User: How does this 77-residue minibinder sit on its target, small, acid-soluble spore protein I from Bacillota?

Target: MRSDYMDIRKALLTKLHNSSPDELKEIINGGIASKEETILPGLGVLFEEYYNSLNSMQQDAMIHAISSLLK

Starting design: MTLEELKKMTKEELRAQKIIRHFDIIIRSARQKLRVKKAAKEAGLPSAEPGVRIVRRIQREKLAELNELFKKAEEAQ

This is the structural model for those sequences.
């Protein structure tokens, strides 16, 4: 991650900067609907940002919810 | 970005650019859809669907063009 122009996280977060909730919803829905495998890292960056913003208790709650969906 | 520029990239650089550029198209299309919806509402149109359909078509075309460009660059590896 030393190359700034090759840093996927940095590049995608820059493009997403100041996105409204409505814009993010359309981006997420549009990404999922595209069915392009190349969209998955972008969704992963969003997940990472949200997950890392949570405290330990909130992280556990999020993981429990996700785990129940994977059953 | 040109095919010749992509051909000079390493395999890892090419993969990163593919991911970044595909997601950029999704972002720009999503933002354009919202602008089209707002404009339709302000104009009193019964639906934004005609404009949204155009945005979806352009998005599909741009993704297809990008996929073909990267396919050619990857074949040169």
């Amino acid at each position: 991650m030393r190359s700034d122009y090759m840093d996927i996280r940095k590049a995608l977060l820059t493009k997403l900067h100041n996105s409204s909730p409505d814009e993010l919803k359309e981006i997420i829905n549009g990404g999922i609907a595209s069915k392009e495998e190349t969209i998955l890292p972008g969704l992963g960056v969003l997940f990472e940002e949200y997950y890392n913003s949570l405290n330990s208790m909130q992280q556990d709650a999020m993981i429990h919810a996700i785990s129940s969906l994977l059953k | 970005m040109t095919l010749e520029e992509l051909k000079k990239m390493t395999k890892e650089e090419l993969r990163a650019q593919k991911i970044i550029r595909h997601f950029d198209i999704i972002i720009r299309s999503a933002r354009q859809k919202l602008r089209v919806k707002k404009a339709a509402k302000e104009a009193g149109l019964p639906s934004a669907e005609p404009g949204v359909r155009i945005v979806r078509r352009i998005q599909r075309e741009k993704l297809a063009e990008l996929n073909e460009l990267f396919k050619k660059a990857e074949e040169a590896q």

Reply: All structures and binding effects here are computed predictions, not measurements. The binder lays its second helix along the target, with I19, I20, F23, I26 and I27 covering a hydrophobic patch that includes target I8, L12, I27 and I39. Binder D24, R31 and K37 form salt bridges with target K15, E23 and E26, respectively.

User: Binder E13 and Q17 graze target Y5, I20 meets target I8 and A11, and I27 meets target K15, L16 and I27. Is predicted binding better after E13M, Q17L, I20G and I27R?

Reply: No, far worse, with no reliable placement on the target. Stripping one hydrophobic side chain and charging another probably hurts, though no edit is isolated.

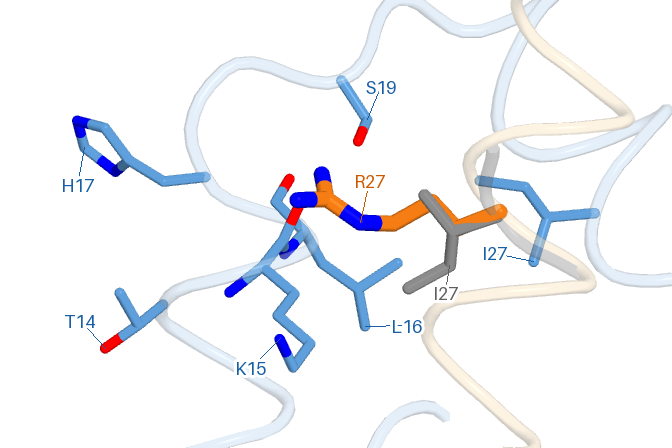
Binder I27R overlaid on the earlier pose, with the old side chain gray, the new one orange and target residues, including K15, L16 and I27, blue. Dashes in these pictures mark polar contacts in a single prediction; the discussion ignores those that don't recur across predictions.

User: Binder K33 brushes target E26. True or false: K33N strengthens predicted binding.

Reply: False; it is essentially unchanged. Asparagine also just brushes E26, suggesting a peripheral position, while binder I26 picks up target G31. The starting sequence remains the working design.

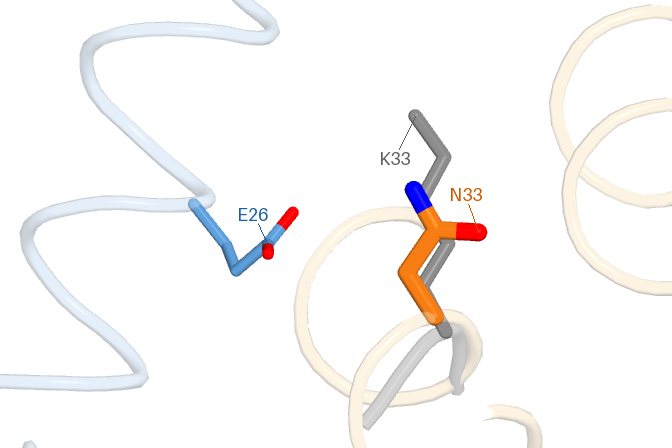
Binder K33N beside target E26.

User: Binder R15 scarcely reaches target I8. Is R15Y expected to make binding less effective?

Reply: No, far more effective, and this becomes the working design. Tyrosine rests against I8, whose hydrocarbon side chain probably suits a ring better than a charged group. Binder I19 also gains target T38, and I26 gains target G31.

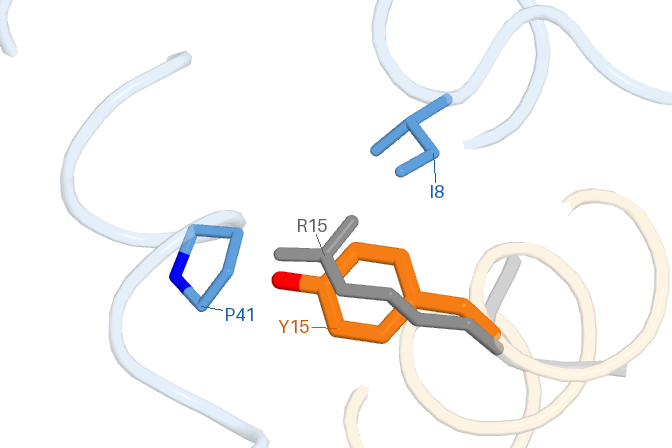
Binder R15Y with target I8 and P41.

User: Binder H22 contacts target T38 and L63 contacts target E36, while R21 and K62 have no lasting partner. Do R21M, H22F, K62N and L63M give better predicted affinity?

Reply: Yes, and all four join the working design. F22 keeps T38, M63 only skims target E36 and I39, and M21 and N62 stay off the interface. Binder N67 loses its hydrogen bond to E36. These contacts don't explain the gain.

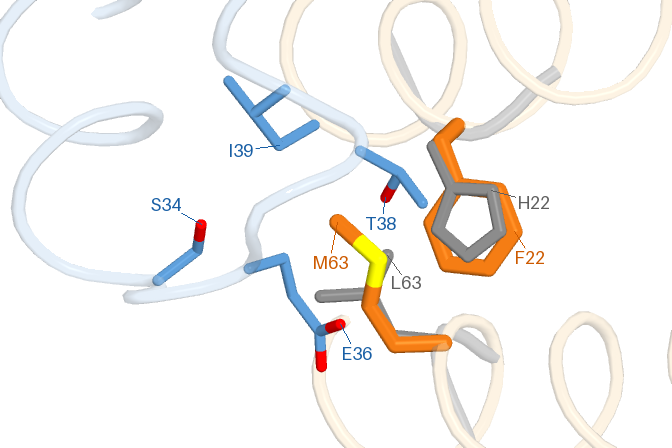
Binder H22F and L63M with target E36, T38 and I39.

User: Binder A30 lies against target E26 and I27. How does A30Y rank against the working design in predicted binding?

Reply: Far below it, without a dependable bound arrangement. The helices probably approach too closely here to admit tyrosine.

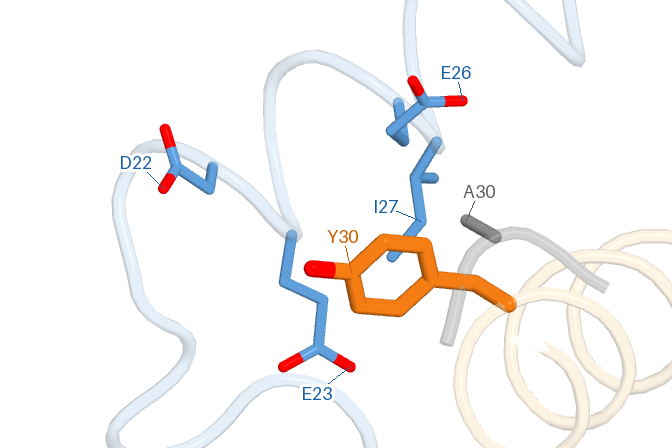
Binder A30Y with target E23, E26 and I27.

User: Binder I20 touches target I8, A11 and L12. Is modelled binding better after I20Y?

Reply: No, it's worse. Tyrosine keeps A11 and L12 but trades I8 for target M6, and binder D24 loses its packing against target K15. The larger ring seems to fit less neatly than isoleucine.

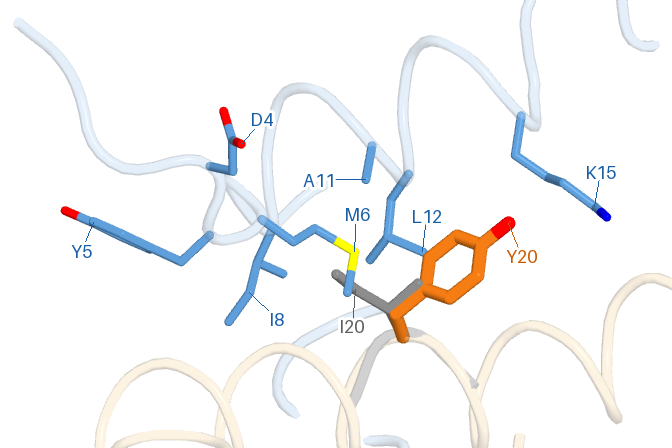
Binder I20Y with target M6, I8, A11 and L12.

User: Binder A30 still meets target E26 and I27, and M63 skims target E36 and I39. True or false: A30G with M63W strengthens predicted binding.

Reply: True, it improves, and both enter the working design. W63 settles against E36 and I39, while G30 only grazes alanine's partners. Binder K37 gains packing against target E26, though K18, I20 and I26 loosen from target T38, L12 and G30, respectively. The broad tryptophan ring may help, but neither edit is tested alone.

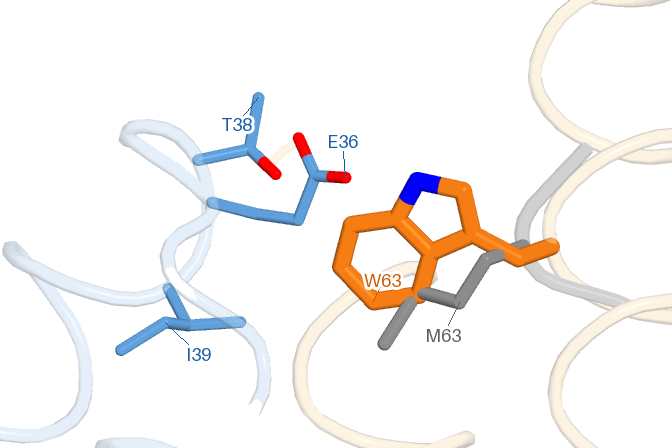
Binder M63W with target E36, T38 and I39.

User: Binder D24 forms a salt bridge with target K15. Does D24L make the binder less effective in the predictions?

Reply: Yes, far less. Leucine still touches K15 but cannot pair with its charge, and binder I27 loses K15 too. The salt bridge may hold that lysine in place for both residues.

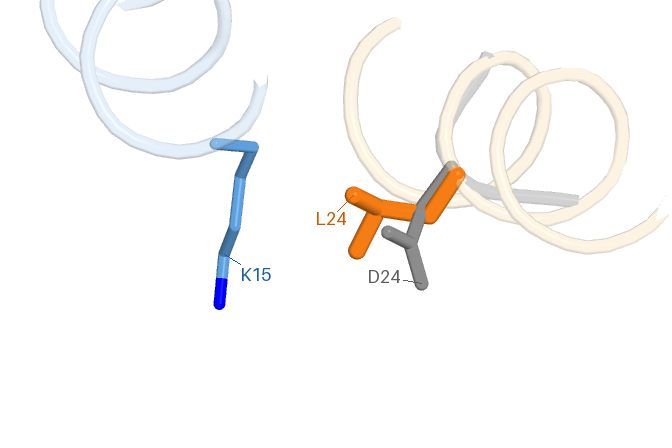
Binder D24L beside target K15.

User: Binder Q17 grazes target Y5 and M6, F22 meets target T38, D24 pairs with target K15, and L34 touches target D22 and E23. Do Q17A, F22I, D24A and L34A improve predicted affinity?

Reply: No, it is far poorer, and no convincing complex emerges. Losing the D24 charge is again a plausible cause, possibly compounded by the smaller side chains elsewhere.

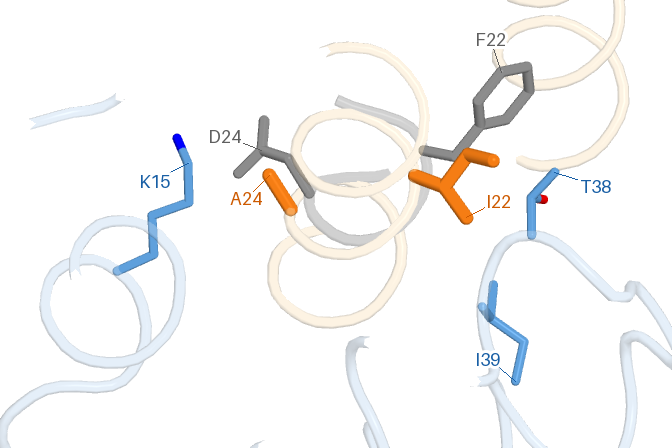
Binder D24A and F22I overlaid on the earlier pose, with target K15, T38 and I39.

User: Binder R31 hydrogen-bonds to target S19 and the K15 backbone, and lies against target E23. Where does R31E rank in predicted binding?

Reply: Below the working design. Glutamate loses those hydrogen bonds and puts a negative charge near E23, which probably repels it. Binder F22 also loses target T38.

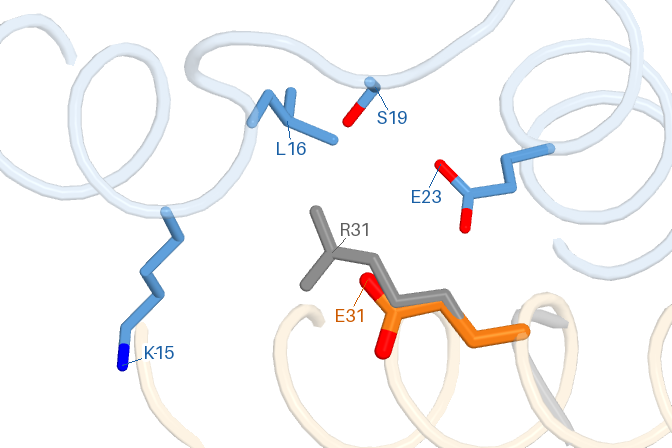
Binder R31E with target K15, S19 and E23.

User: Binder F23 nestles among target L12, I27, I39, G42 and L43, while R31 holds target K15, S19 and E23. Is computed binding better after F23L and R31M?

Reply: No, far worse. L23 keeps only I39 and G42, and M31 exchanges the hydrogen bonds for contact with target I27. Binder I26 and W63 also lose contacts. An underfilled pocket and a missing polar anchor could both contribute.

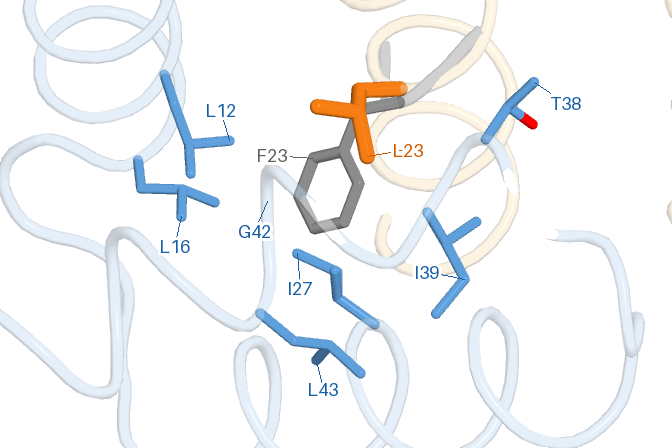
Binder F23L with target L12, I27, I39, G42 and L43.

User: Binder I19 covers target I8, T38 and P41, beside F23 in its pocket. True or false: I19K with F23H strengthens predicted binding.

Reply: False; it gets far weaker, and the binder's position becomes uncertain. Both edits bring polar groups onto a largely hydrophobic surface, where shedding their water is probably costly.

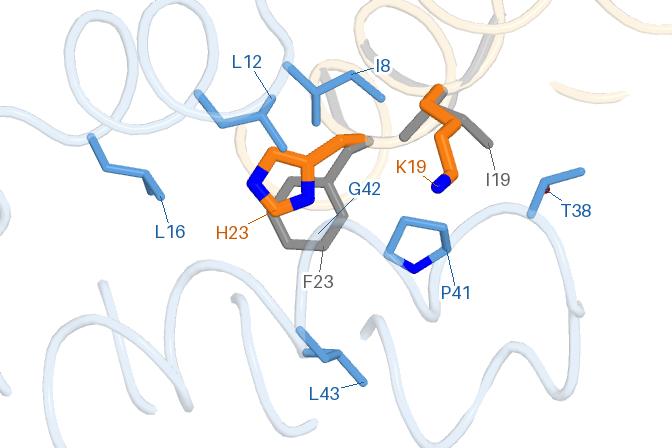
Binder F23H and I19K overlaid on the earlier pose, with target I8, L12, P41 and G42.

User: Binder F22 rests on target T38, and K33 brushes target E26 and G30. Are F22R and K33A expected to make binding less effective?

Reply: Yes, far less, with no trustworthy placement. Since K33N is neutral in the starting design, arginine replacing the ring at 22 is the likelier cause, though that isn't isolated.

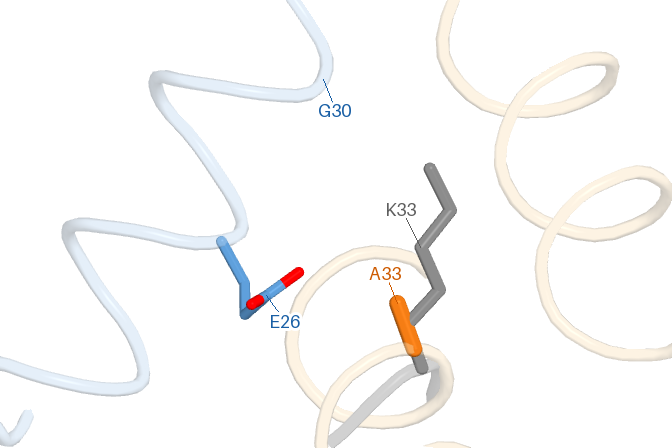
Binder K33A with target E26 and G30.

User: Binder D24 pairs with target K15, and I26 contacts target I27, G31 and I39. Do D24Q and I26L give better predicted affinity?

Reply: No, poorer. Q24 touches and hydrogen-bonds to K15, but binder I27 loses that lysine. L26 keeps isoleucine's partners and adds target G30. A neutral hydrogen bond may be an incomplete substitute for the salt bridge.

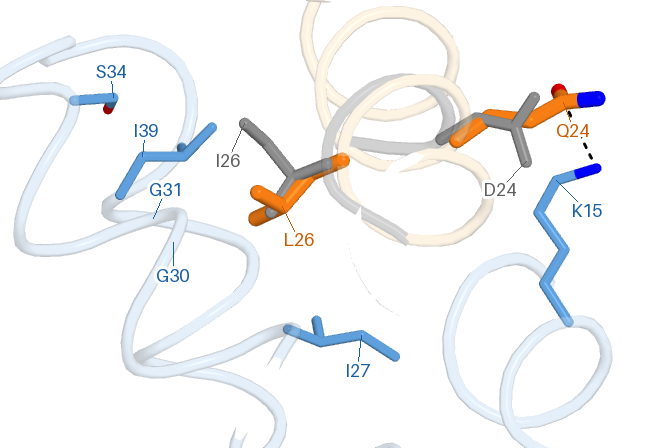
Binder I26L and D24Q with target K15, I27, G30, G31 and I39.

User: Binder K18 lightly touches target T38, and R31 bonds to target K15 and S19. How does K18N with R31K rank in predicted binding?

Reply: Far below the working design, with no well-defined complex. Lysine keeps the charge at 31, so arginine's reach and forked hydrogen-bonding group may matter, although K18N could contribute.

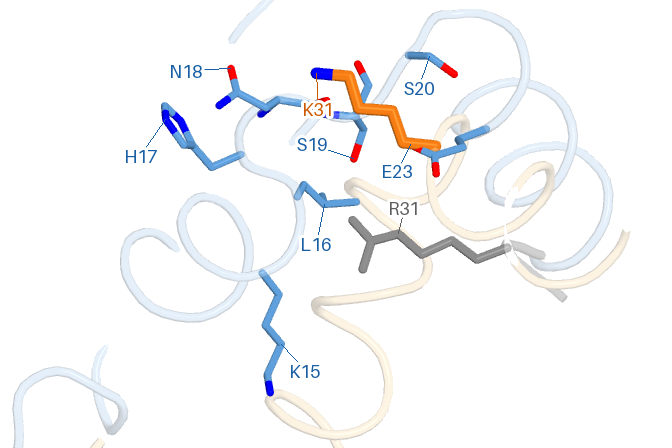
Binder R31K overlaid on the earlier pose, with target K15, S19 and E23.

User: Binder I27 lies against target K15, L16 and I27, a turn from R31 and its hydrogen bonds. Is predicted binding better after I27T and R31Q?

Reply: No, it's worse. T27 loses L16, and Q31 merely grazes target E23, without those bonds. Binder F22 gains contacts, F23 changes partners and W63 loses target I39. Both replacements may be too small to do the original jobs.

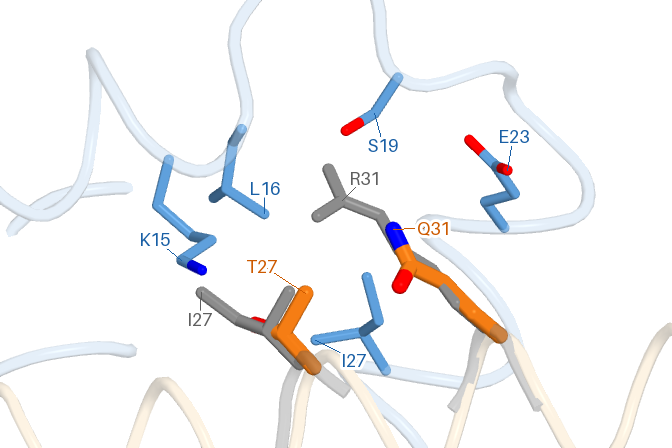
Binder I27T and R31Q with target K15, L16, S19, E23 and I27.

User: Binder I19 and I26 cover the hydrophobic patch, K33 brushes target E26 and G30, and L34 meets target D22 and E23. True or false: I19M, I26Q, K33E and L34F strengthen modelled binding.

Reply: False; it gets far weaker. M19 and F34 keep the old partners, and binder E13 gains a salt bridge with target R2. However, Q26 gives up target I39 while hydrogen-bonding to the target I27 backbone, and E33 sits near the negative E26. Lost hydrophobic contact and repulsion probably outweigh the gains.

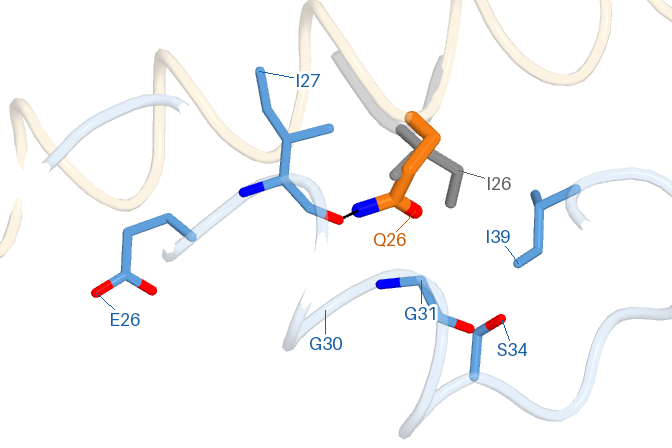
Binder I26Q with target I27, G31 and I39.

User: Binder I19 and F22 share target T38, G30 grazes target E26 and I27, and K37 pairs with that E26. Do I19V, F22L, G30F and K37M make predicted binding less effective?

Reply: Yes, far less, leaving no credible bound position. Phenylalanine at 30 may crowd the target as tyrosine seems to, while the other edits shrink hydrophobic side chains and remove a charge pair.

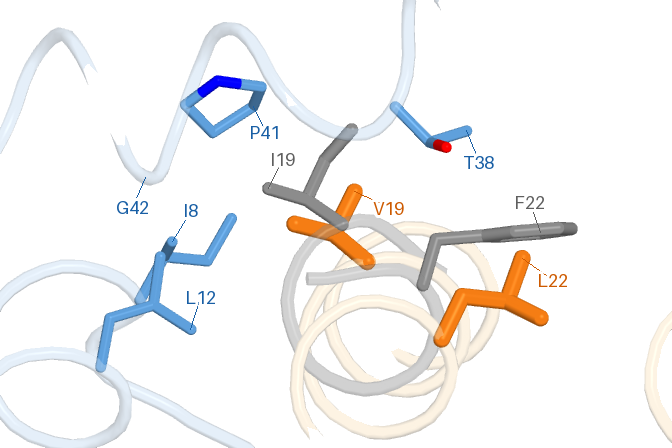
Binder I19V and F22L with target I8, T38 and P41.

User: Given binder G30's light contact with target E26 and I27, does G30H alone give better predicted affinity?

Reply: No, far poorer. Histidine presses against target E26, I27 and G30, but binder I26 and K37 lose packing against target G31 and E26, respectively. Bulk here probably wedges the helices apart.

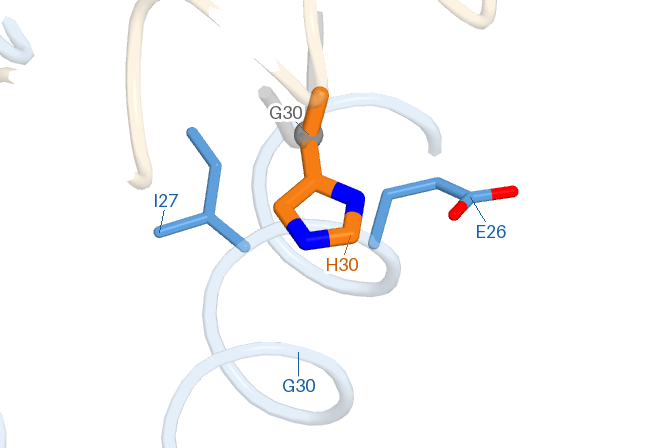
Binder G30H with target E26, I27 and G30.

User: Which design comes out best, and what does this target want?

Reply: The working design carrying R15Y, R21M, H22F, A30G, K62N and L63W (by way of methionine) is predicted to bind far better than the start, with a confidently modelled interface.

Final design: MTLEELKKMTKEELYAQKIIMFFDIIIRSGRQKLRVKKAAKEAGLPSAEPGVRIVRRIQRENWAELNELFKKAEEAQ

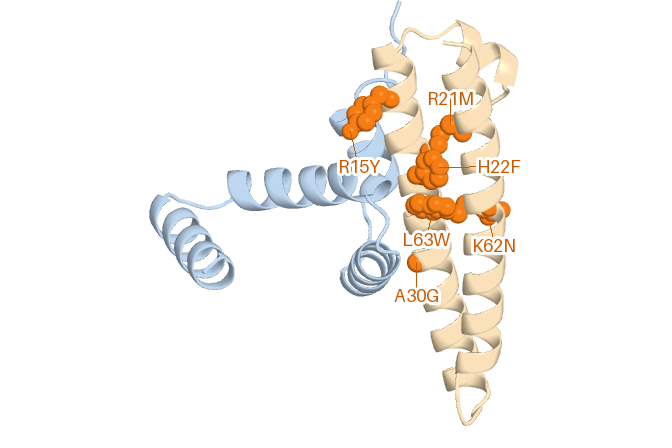
The final complex, with the target pale blue, the binder pale orange and side chains that differ from the start as orange spheres.

The predictions favor a hydrophobic binder face, with F23 in the pocket and isoleucines at 19, 20, 26 and 27. Around it, they favor aspartate at 24 for target K15 and arginine at 31 for target S19 and the K15 backbone, with binder K37 retained opposite target E26. Tyrosine at binder 15 is the clearest single gain, while F22, G30 and W63 are supported only as parts of combined edits.

They favor keeping binder position 30 as small as glycine or alanine. They disfavor rings there, tyrosine at 20, polar groups in the hydrophobic face, losing the charge at 24, and acidic side chains facing target E23 or, less certainly, E26.